# Designing a minibinder for a TrmB domain protein

The target was the transcription regulator TrmB N-terminal domain-containing protein from Candidatus Naiadarchaeales.

Target sequence (possibly one domain of the protein): MKEHVEYLQNLGLTEYQSRALIVLFAKRELSAEEICKFSGIPQTKIYQVMNTLRDKELIECTISKPRIYRCAEPLEVLNTLIQKVMKRLEWLKNAKRDQIKKIKAIDLQVVTKEKVHPMFNTDLEIEA

Starting minibinder: DGEIAEMAEVLNPADRKQYIFVLQVTYMGNPGKGESMEEILAEMDPEDQREFLRLVAKAKANQ

A model of the two together, with the target as the first chain:
Amino acid sequence: MKEHVEYLQNLGLTEYQSRALIVLFAKRELSAEEICKFSGIPQTKIYQVMNTLRDKELIECTISKPRIYRCAEPLEVLNTLIQKVMKRLEWLKNAKRDQIKKIKAIDLQVVTKEKVHPMFNTDLEIEA
Amino acid sequence: DGEIAEMAEVLNPADRKQYIFVLQVTYMGNPGKGESMEEILAEMDPEDQREFLRLVAKAKANQ
Repeated sequence: MKEHVEYLQNLGLTEYQSRALIVLFAKRELSAEEICKFSGIPQTKIYQVMNTLRDKELIECTISKPRIYRCAEPLEVLNTLIQKVMKRLEWLKNAKRDQIKKIKAIDLQVVTKEKVHPMFNTDLEIEA
Repeated sequence: DGEIAEMAEVLNPADRKQYIFVLQVTYMGNPGKGESMEEILAEMDPEDQREFLRLVAKAKANQ
């Protein structure tokens, strides 16, 4: 369904990743060939899609071949995805906050030195 | 100075939009357990408030 794909894309999945996950929500256990059949994902792309979903811990697969892909209950999978998105956003907040603090420390050091240097630089910029 | 305002300040527009979406999903999924709508909105600028309220209205229409 188009609305379900859009929902998962808002949580950071690609269209193909969203289609594969939705098909597994409905069918629960499928081979890569069956996922391609139901989702319309090209066979040339299916393993990359499924590997990414497994790396995100949203699905599992069997060790033996042919690989059978499965997911837990849809609400549990969605909660896992939401938690991963929030962890990434929190990480970005903390990393960017640390970078801003480092930039402000550099800027304070530069501003102090530029109170000695700015007259020369300002003269050059005015000429331009 | 709440977490919502801090997140909105440091996130680029796409990540901020995703954050607001996740706040809406969490709010709609756990009514009464988290912050109230008033508390959430109090930490947002007007553009983010409009987006959050839009997402809540859309979700209610789909219920």

Binding was never measured; every structure and outcome below is a computed prediction.

## 1. Binder E3→A

The swap E3→A was predicted to destabilize the complex greatly. In the baseline, here the starting design, this first-helix glutamate formed a salt bridge with target K93 while lying near the like charge of target E90. With alanine, the binder could not be placed reliably, suggesting that the attraction outweighed the repulsion.

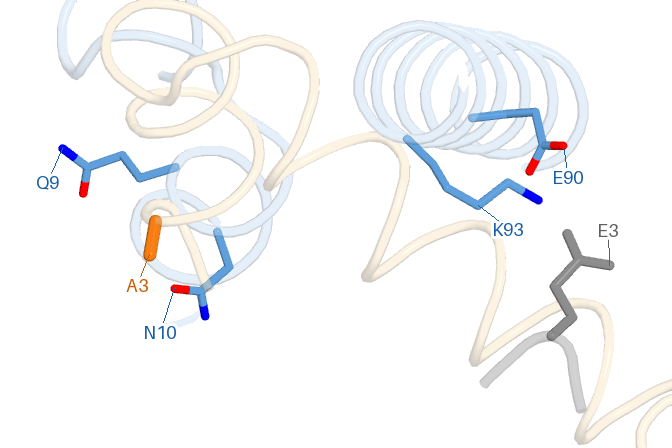
E3→A, overlaid on the baseline pose near target E90 and K93, with the old side chain gray, the new one orange and target residues blue. Each close-up shows one of several predicted models, with close polar atoms joined by dashes; the discussion ignores those that don't recur across predictions.

## 2. Binder M7→K and F21→L

Given M7→K and F21→L, the variant was expected to bind far less well than the baseline. M7, in the first helix, had rested against target L89 and K93, and F21, in the second, against target Y7, N10 and L11. No dependable arrangement emerged. A positive charge beside target K93 or the missing aromatic ring could have been responsible.

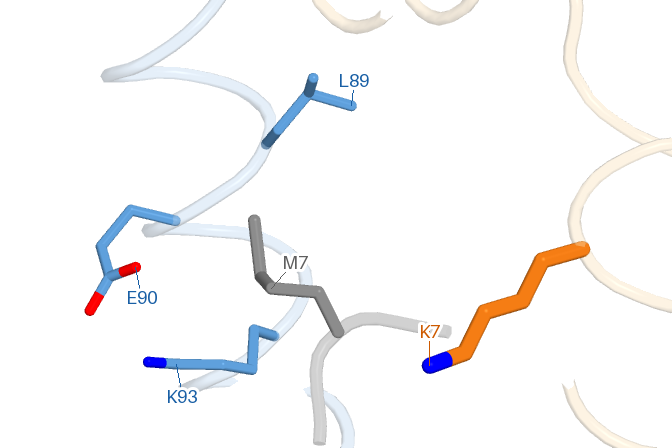
M7→K, overlaid on the baseline pose near target L89, E90 and K93.

## 3. Binder Y19→I and F21→Y

The predicted outcome of Y19→I and F21→Y for target engagement was a large loss. Y19, in the second helix, had covered target M86 and L89. Isoleucine has less reach, while tyrosine at 21 adds a hydroxyl that may not suit the packing there. The variant's position was uncertain, and the two effects could not be separated.

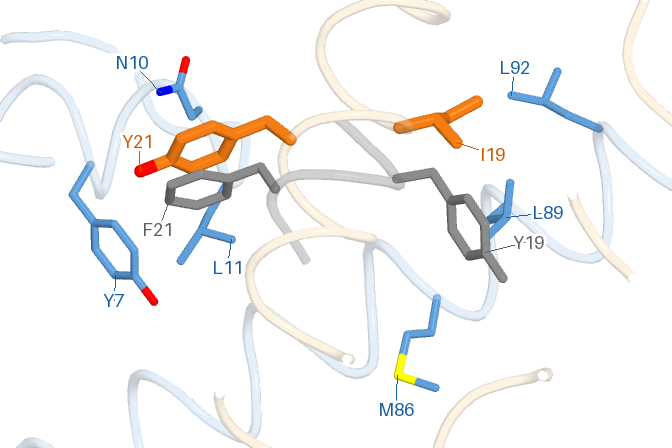
Y19→I and F21→Y with target Y7, N10, L11, M86 and L89.

## 4. Binder M37→K

Checked computationally, M37→K looked like a severe downgrade. This third-helix methionine had no stable contact with the target, yet the variant lacked a well-defined binding mode. The contacts did not explain this, though a charge replacing a hydrophobic side chain might disturb the binder's own fold.

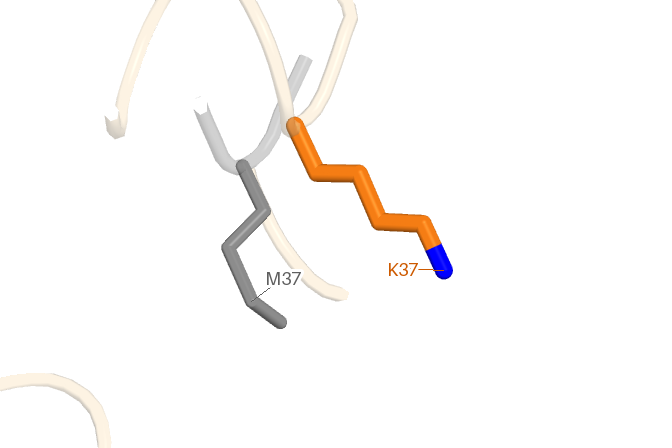
M37→K, overlaid on the baseline pose, with no target residue near enough to draw.

## 5. Binder G29→E

With G29→E, the modelled interaction was reinforced. The glycine, in the second helix, had made no consistent target contact, and the glutamate only grazed target Y7, N79 and I82. Those light contacts may have helped, as may glutamate's greater preference for helices. This variant became the baseline.

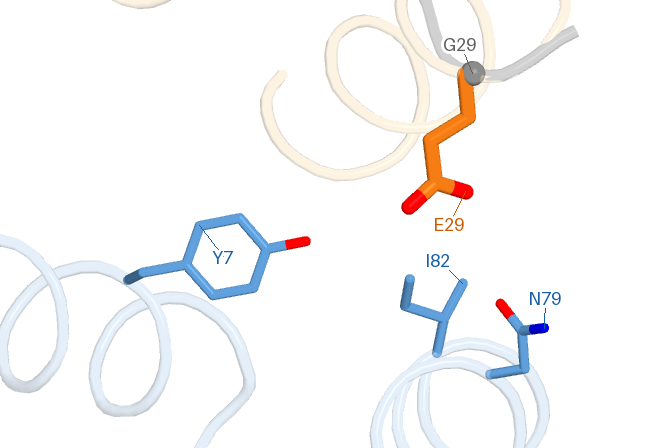
G29→E with target Y7, N79 and I82.

## 6. Binder D1→S and D45→S

Together, D1→S and D45→S were predicted to stabilize the complex. Both positions lay in loops, without lasting target contact before or after. The pair removed two negative charges, but the contacts offered no explanation, and neither swap could be credited alone. Both joined G29→E in the new baseline.

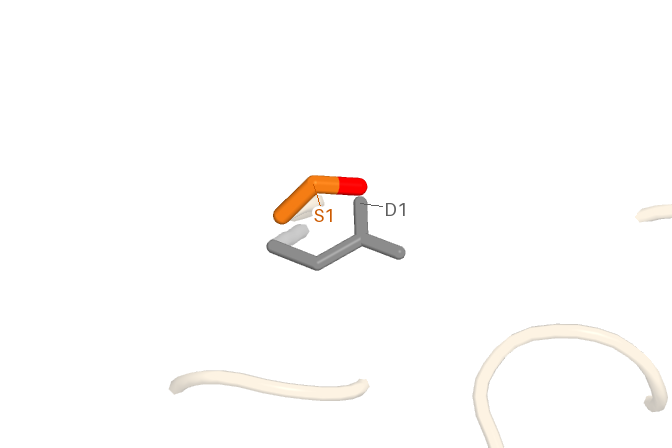
D1→S, with no target residue near enough to draw.

## 7. Binder L11→V

Given L11→V, the variant was expected to fall far short of the baseline. The leucine, in the loop between the first two helices, had leaned on target L89. With valine, no trustworthy complex was obtained. Valine is also hydrophobic, but it is shorter and branches nearer the backbone, so the position probably depended on shape.

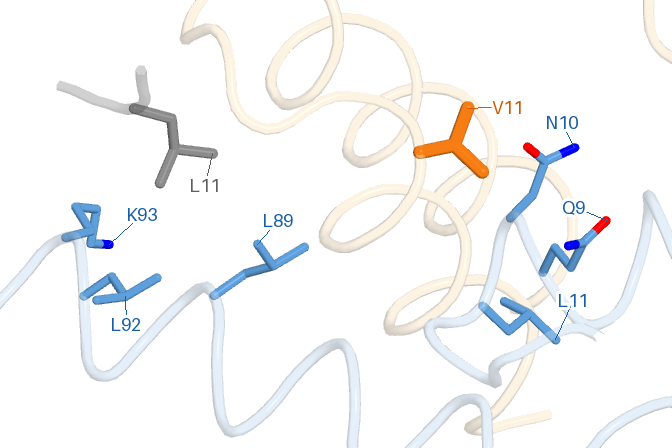
L11→V, overlaid on the baseline pose near target L89, L92 and K93.

## 8. Binder Q18→I and K58→E

The computed result of Q18→I and K58→E was a heavy loss of engagement. Q18, in the second helix, had lain against target V85 and hydrogen-bonded to target R88 and the backbone of target N10. Isoleucine, whose side chain cannot hydrogen-bond, touched target L11 instead. In the fourth helix, K58→E reversed a charge and removed a salt bridge to target E6. Either loss could have mattered.

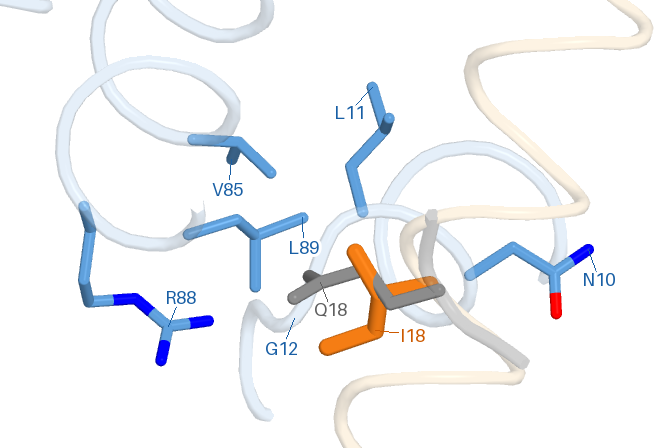
Q18→I with target N10, L11, V85 and R88.

## 9. Binder E6→Y

In the model, E6→Y looked like a major downgrade. This first-helix glutamate had nestled against target K93 and formed salt bridges with both K93 and target R97. The tyrosine variant found no convincing placement, presumably because a neutral ring could not replace the charge pairing.

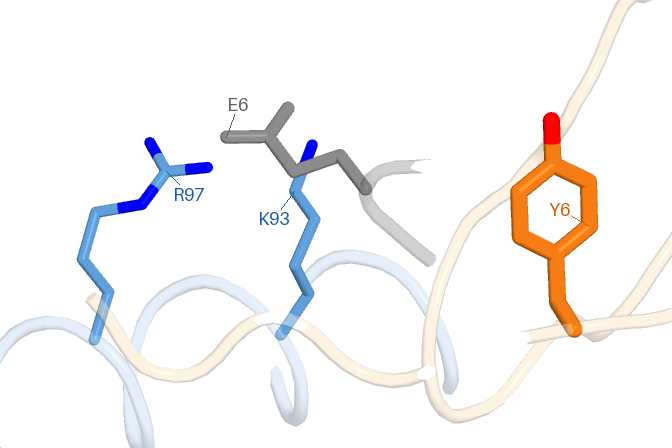
E6→Y, overlaid on the baseline pose near target K93 and R97.

## 10. Binder V25→L and K60→E

With V25→L and K60→E, the predicted interaction was undermined. V25, in the second helix, had touched target Y7; leucine kept that contact and also reached target I82. Position 60, in the fourth helix, made no regular target contact with either charge. The contacts did not account for the decline, and neither swap could be singled out.

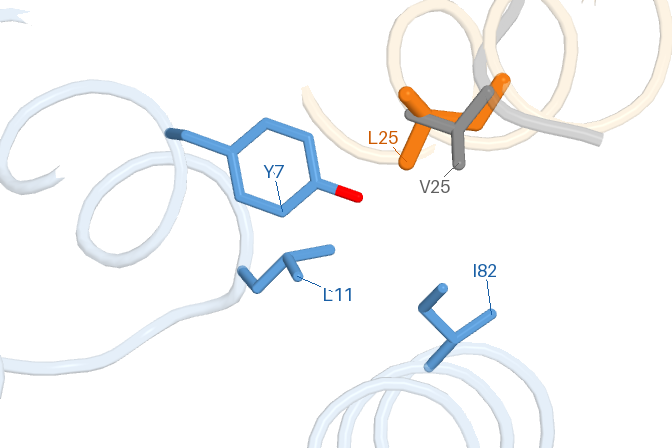
V25→L with target Y7, L11 and I82.

## 11. Binder V25→N

V25→N left the predicted stability of the complex about unchanged. Like valine, asparagine sat against target Y7, and it added a hydrogen bond to that residue. The bond may have offset the cost of taking a polar group out of water. With no clear gain, the baseline kept valine.

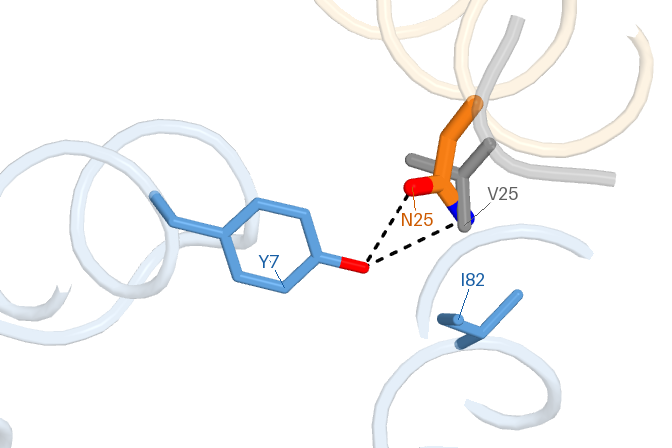
V25→N with target Y7 and I82.

## 12. Binder E6→I

Given E6→I, the variant was expected to trail the baseline by a wide margin. Isoleucine could not reproduce the salt bridges to target K93 and R97, and the binding geometry was left unresolved. As with tyrosine, nonpolar surface appeared to be a poor substitute for negative charge.

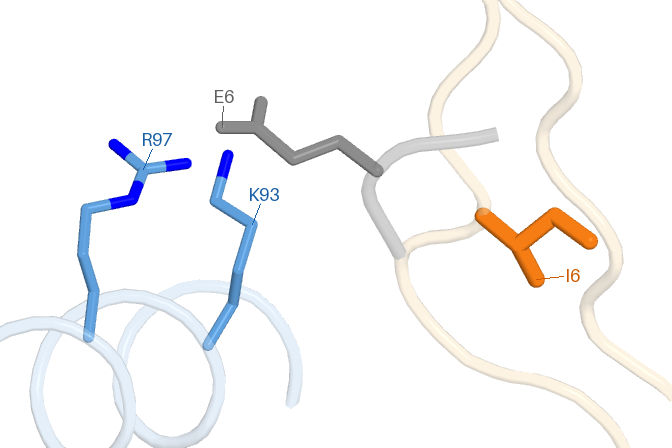
E6→I, overlaid on the baseline pose near target K93 and R97.

## 13. Binder F21→L

The predicted outcome of F21→L alone was a steep loss of engagement. Leucine still met target Y7, N10 and L11, while binder V22 gained contact with target V85 and binder V25 with target I82. The contacts therefore gave no obvious reason, although phenylalanine's broad, flat ring may have fitted more closely. This swap could have been enough to explain the loss in variant 2.

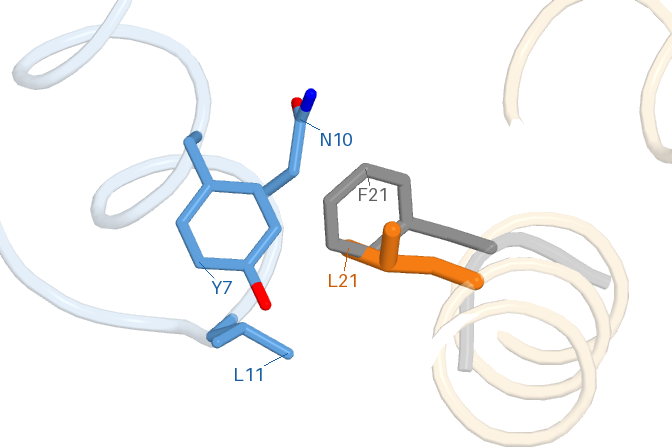
F21→L with target Y7, N10 and L11.

## 14. Binder V22→Y

On computational checking, V22→Y looked like a large step down. The valine, in the second helix, had abutted target M86. With tyrosine, the binder could not be docked with any certainty, plausibly because the much larger side chain crowded the target helix.

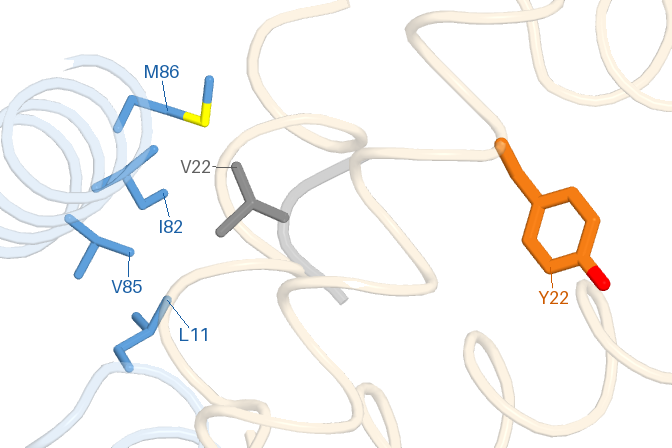
V22→Y, overlaid on the baseline pose near target I82, V85 and M86.

## 15. Binder Q18→A and N62→D

With Q18→A and N62→D, the modelled interaction was badly undermined, and no reliable arrangement remained. Alanine could not supply glutamine's hydrogen bonds to target N10 and R88. N62, in the fourth helix, had only brushed target E3, but aspartate could have repelled it. The first swap seemed the likelier cause, though it was not isolated.

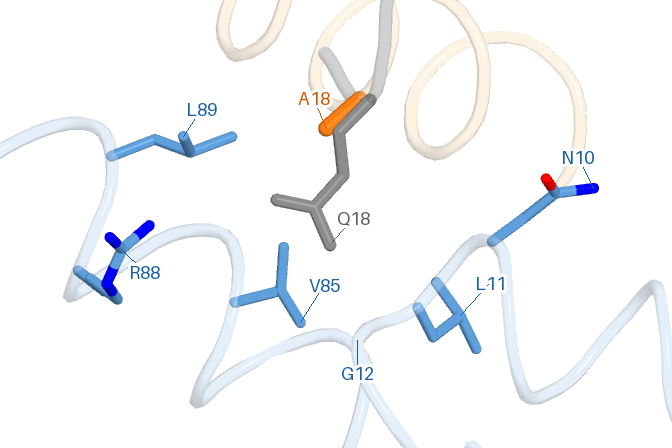
Q18→A with target N10, V85 and R88.

## 16. Binder F21→V

F21→V was predicted to destabilize the complex sharply. Valine kept the contact with target N10 but lost target Y7 and L11. Binder V22 gained target V85, while binder Q18 lost its hydrogen bond to the target N10 backbone. The ring thus seemed both to cover this patch and to support a neighbouring polar contact.

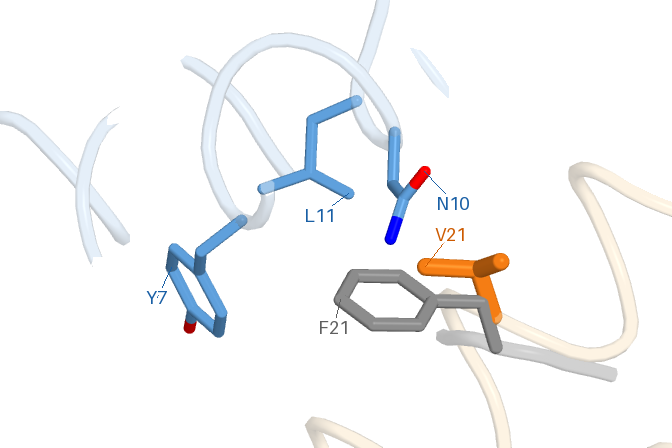
F21→V with target Y7, N10 and L11.

## 17. Binder V10→I and L11→I

Given V10→I and L11→I, the variant was expected to bind far more weakly than the baseline. V10, in the first helix, had touched target K93 and K96; isoleucine kept only K96. Binder I11 no longer held target L89. Binder E3 also lost its salt bridge to target K93, and binder M7 its contact with target E90. These two conservative swaps may together have displaced the first helix.

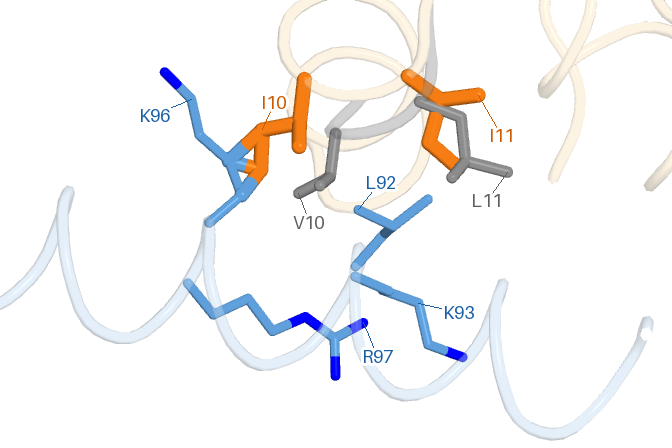
V10→I and L11→I near target K93 and K96, with the old binder overlaid on the new pose.

## 18. Binder L11→F and Q18→N

The computed effect of L11→F and Q18→N on engagement was a large loss, with no credible placement of the binder. Phenylalanine may have been too bulky beside target L89. Asparagine retained an amide but, one carbon shorter, may have failed to span target N10 and R88. Their separate contributions were unknown.

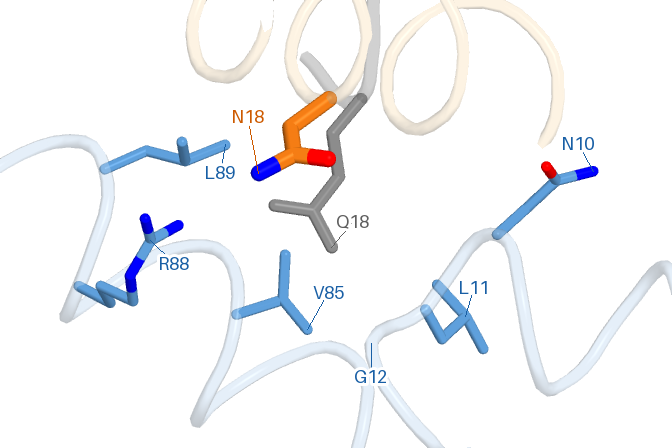
Q18→N, overlaid on the baseline pose near target N10, V85 and R88.

## 19. Binder E6→S and F21→W

Modelled together, E6→S and F21→W looked like a substantial downgrade. Serine lacked the charge that had paired with target K93 and R97, and tryptophan may have been oversized for the patch at target Y7, N10 and L11. The binding mode was uncertain, and tryptophan could not be judged on its own.

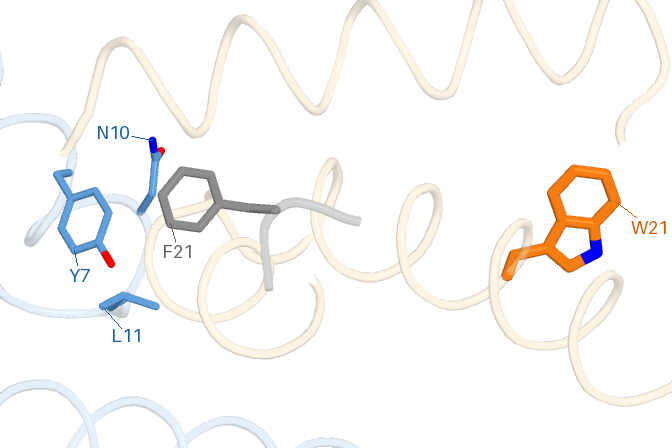
F21→W, overlaid on the baseline pose near target Y7, N10 and L11.

## The final design

The best design was variant 6, carrying D1→S, G29→E and D45→S. It was predicted to bind far better than the start, with a confidently modelled interface.

Final sequence: SGEIAEMAEVLNPADRKQYIFVLQVTYMENPGKGESMEEILAEMSPEDQREFLRLVAKAKANQ

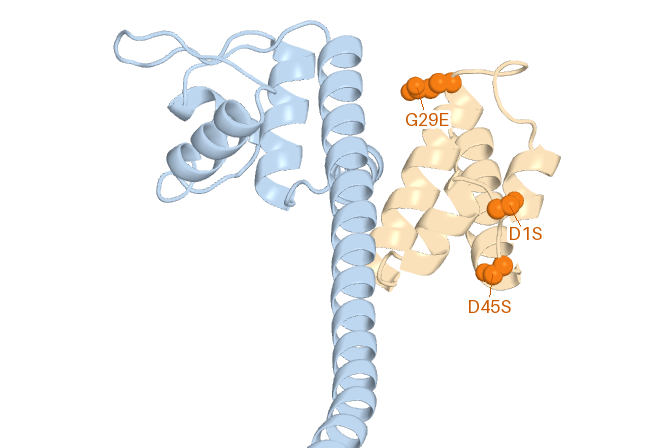
The whole final complex, with the target pale blue, the binder pale orange and side chains that differ from the start as orange spheres.

## What the target wants from a binder

The predictions favored glutamates at binder positions 3 and 6, facing target K93 and, for position 6, R97. Around target M86 and L89 they favored closely fitted nonpolar surface, notably leucine at binder 11 and a small valine at 22. Phenylalanine at 21 best suited target Y7, N10 and L11, while position 25 tolerated valine or asparagine.

Every variant that replaced binder Q18 fared far worse, consistent with a need for a long amide linking target N10 and R88, though each carried a second swap. The same caution applied to binder M7, V10 and Y19, which lined the target helix from M86 to K96, and to binder K58, which paired with target E6.

The predictions argued against neutralizing the two glutamates, shrinking position 11 or 21, enlarging 22, or putting lysine at 37. The gains came from the rim of the interface or beyond it, with the central side chains left intact.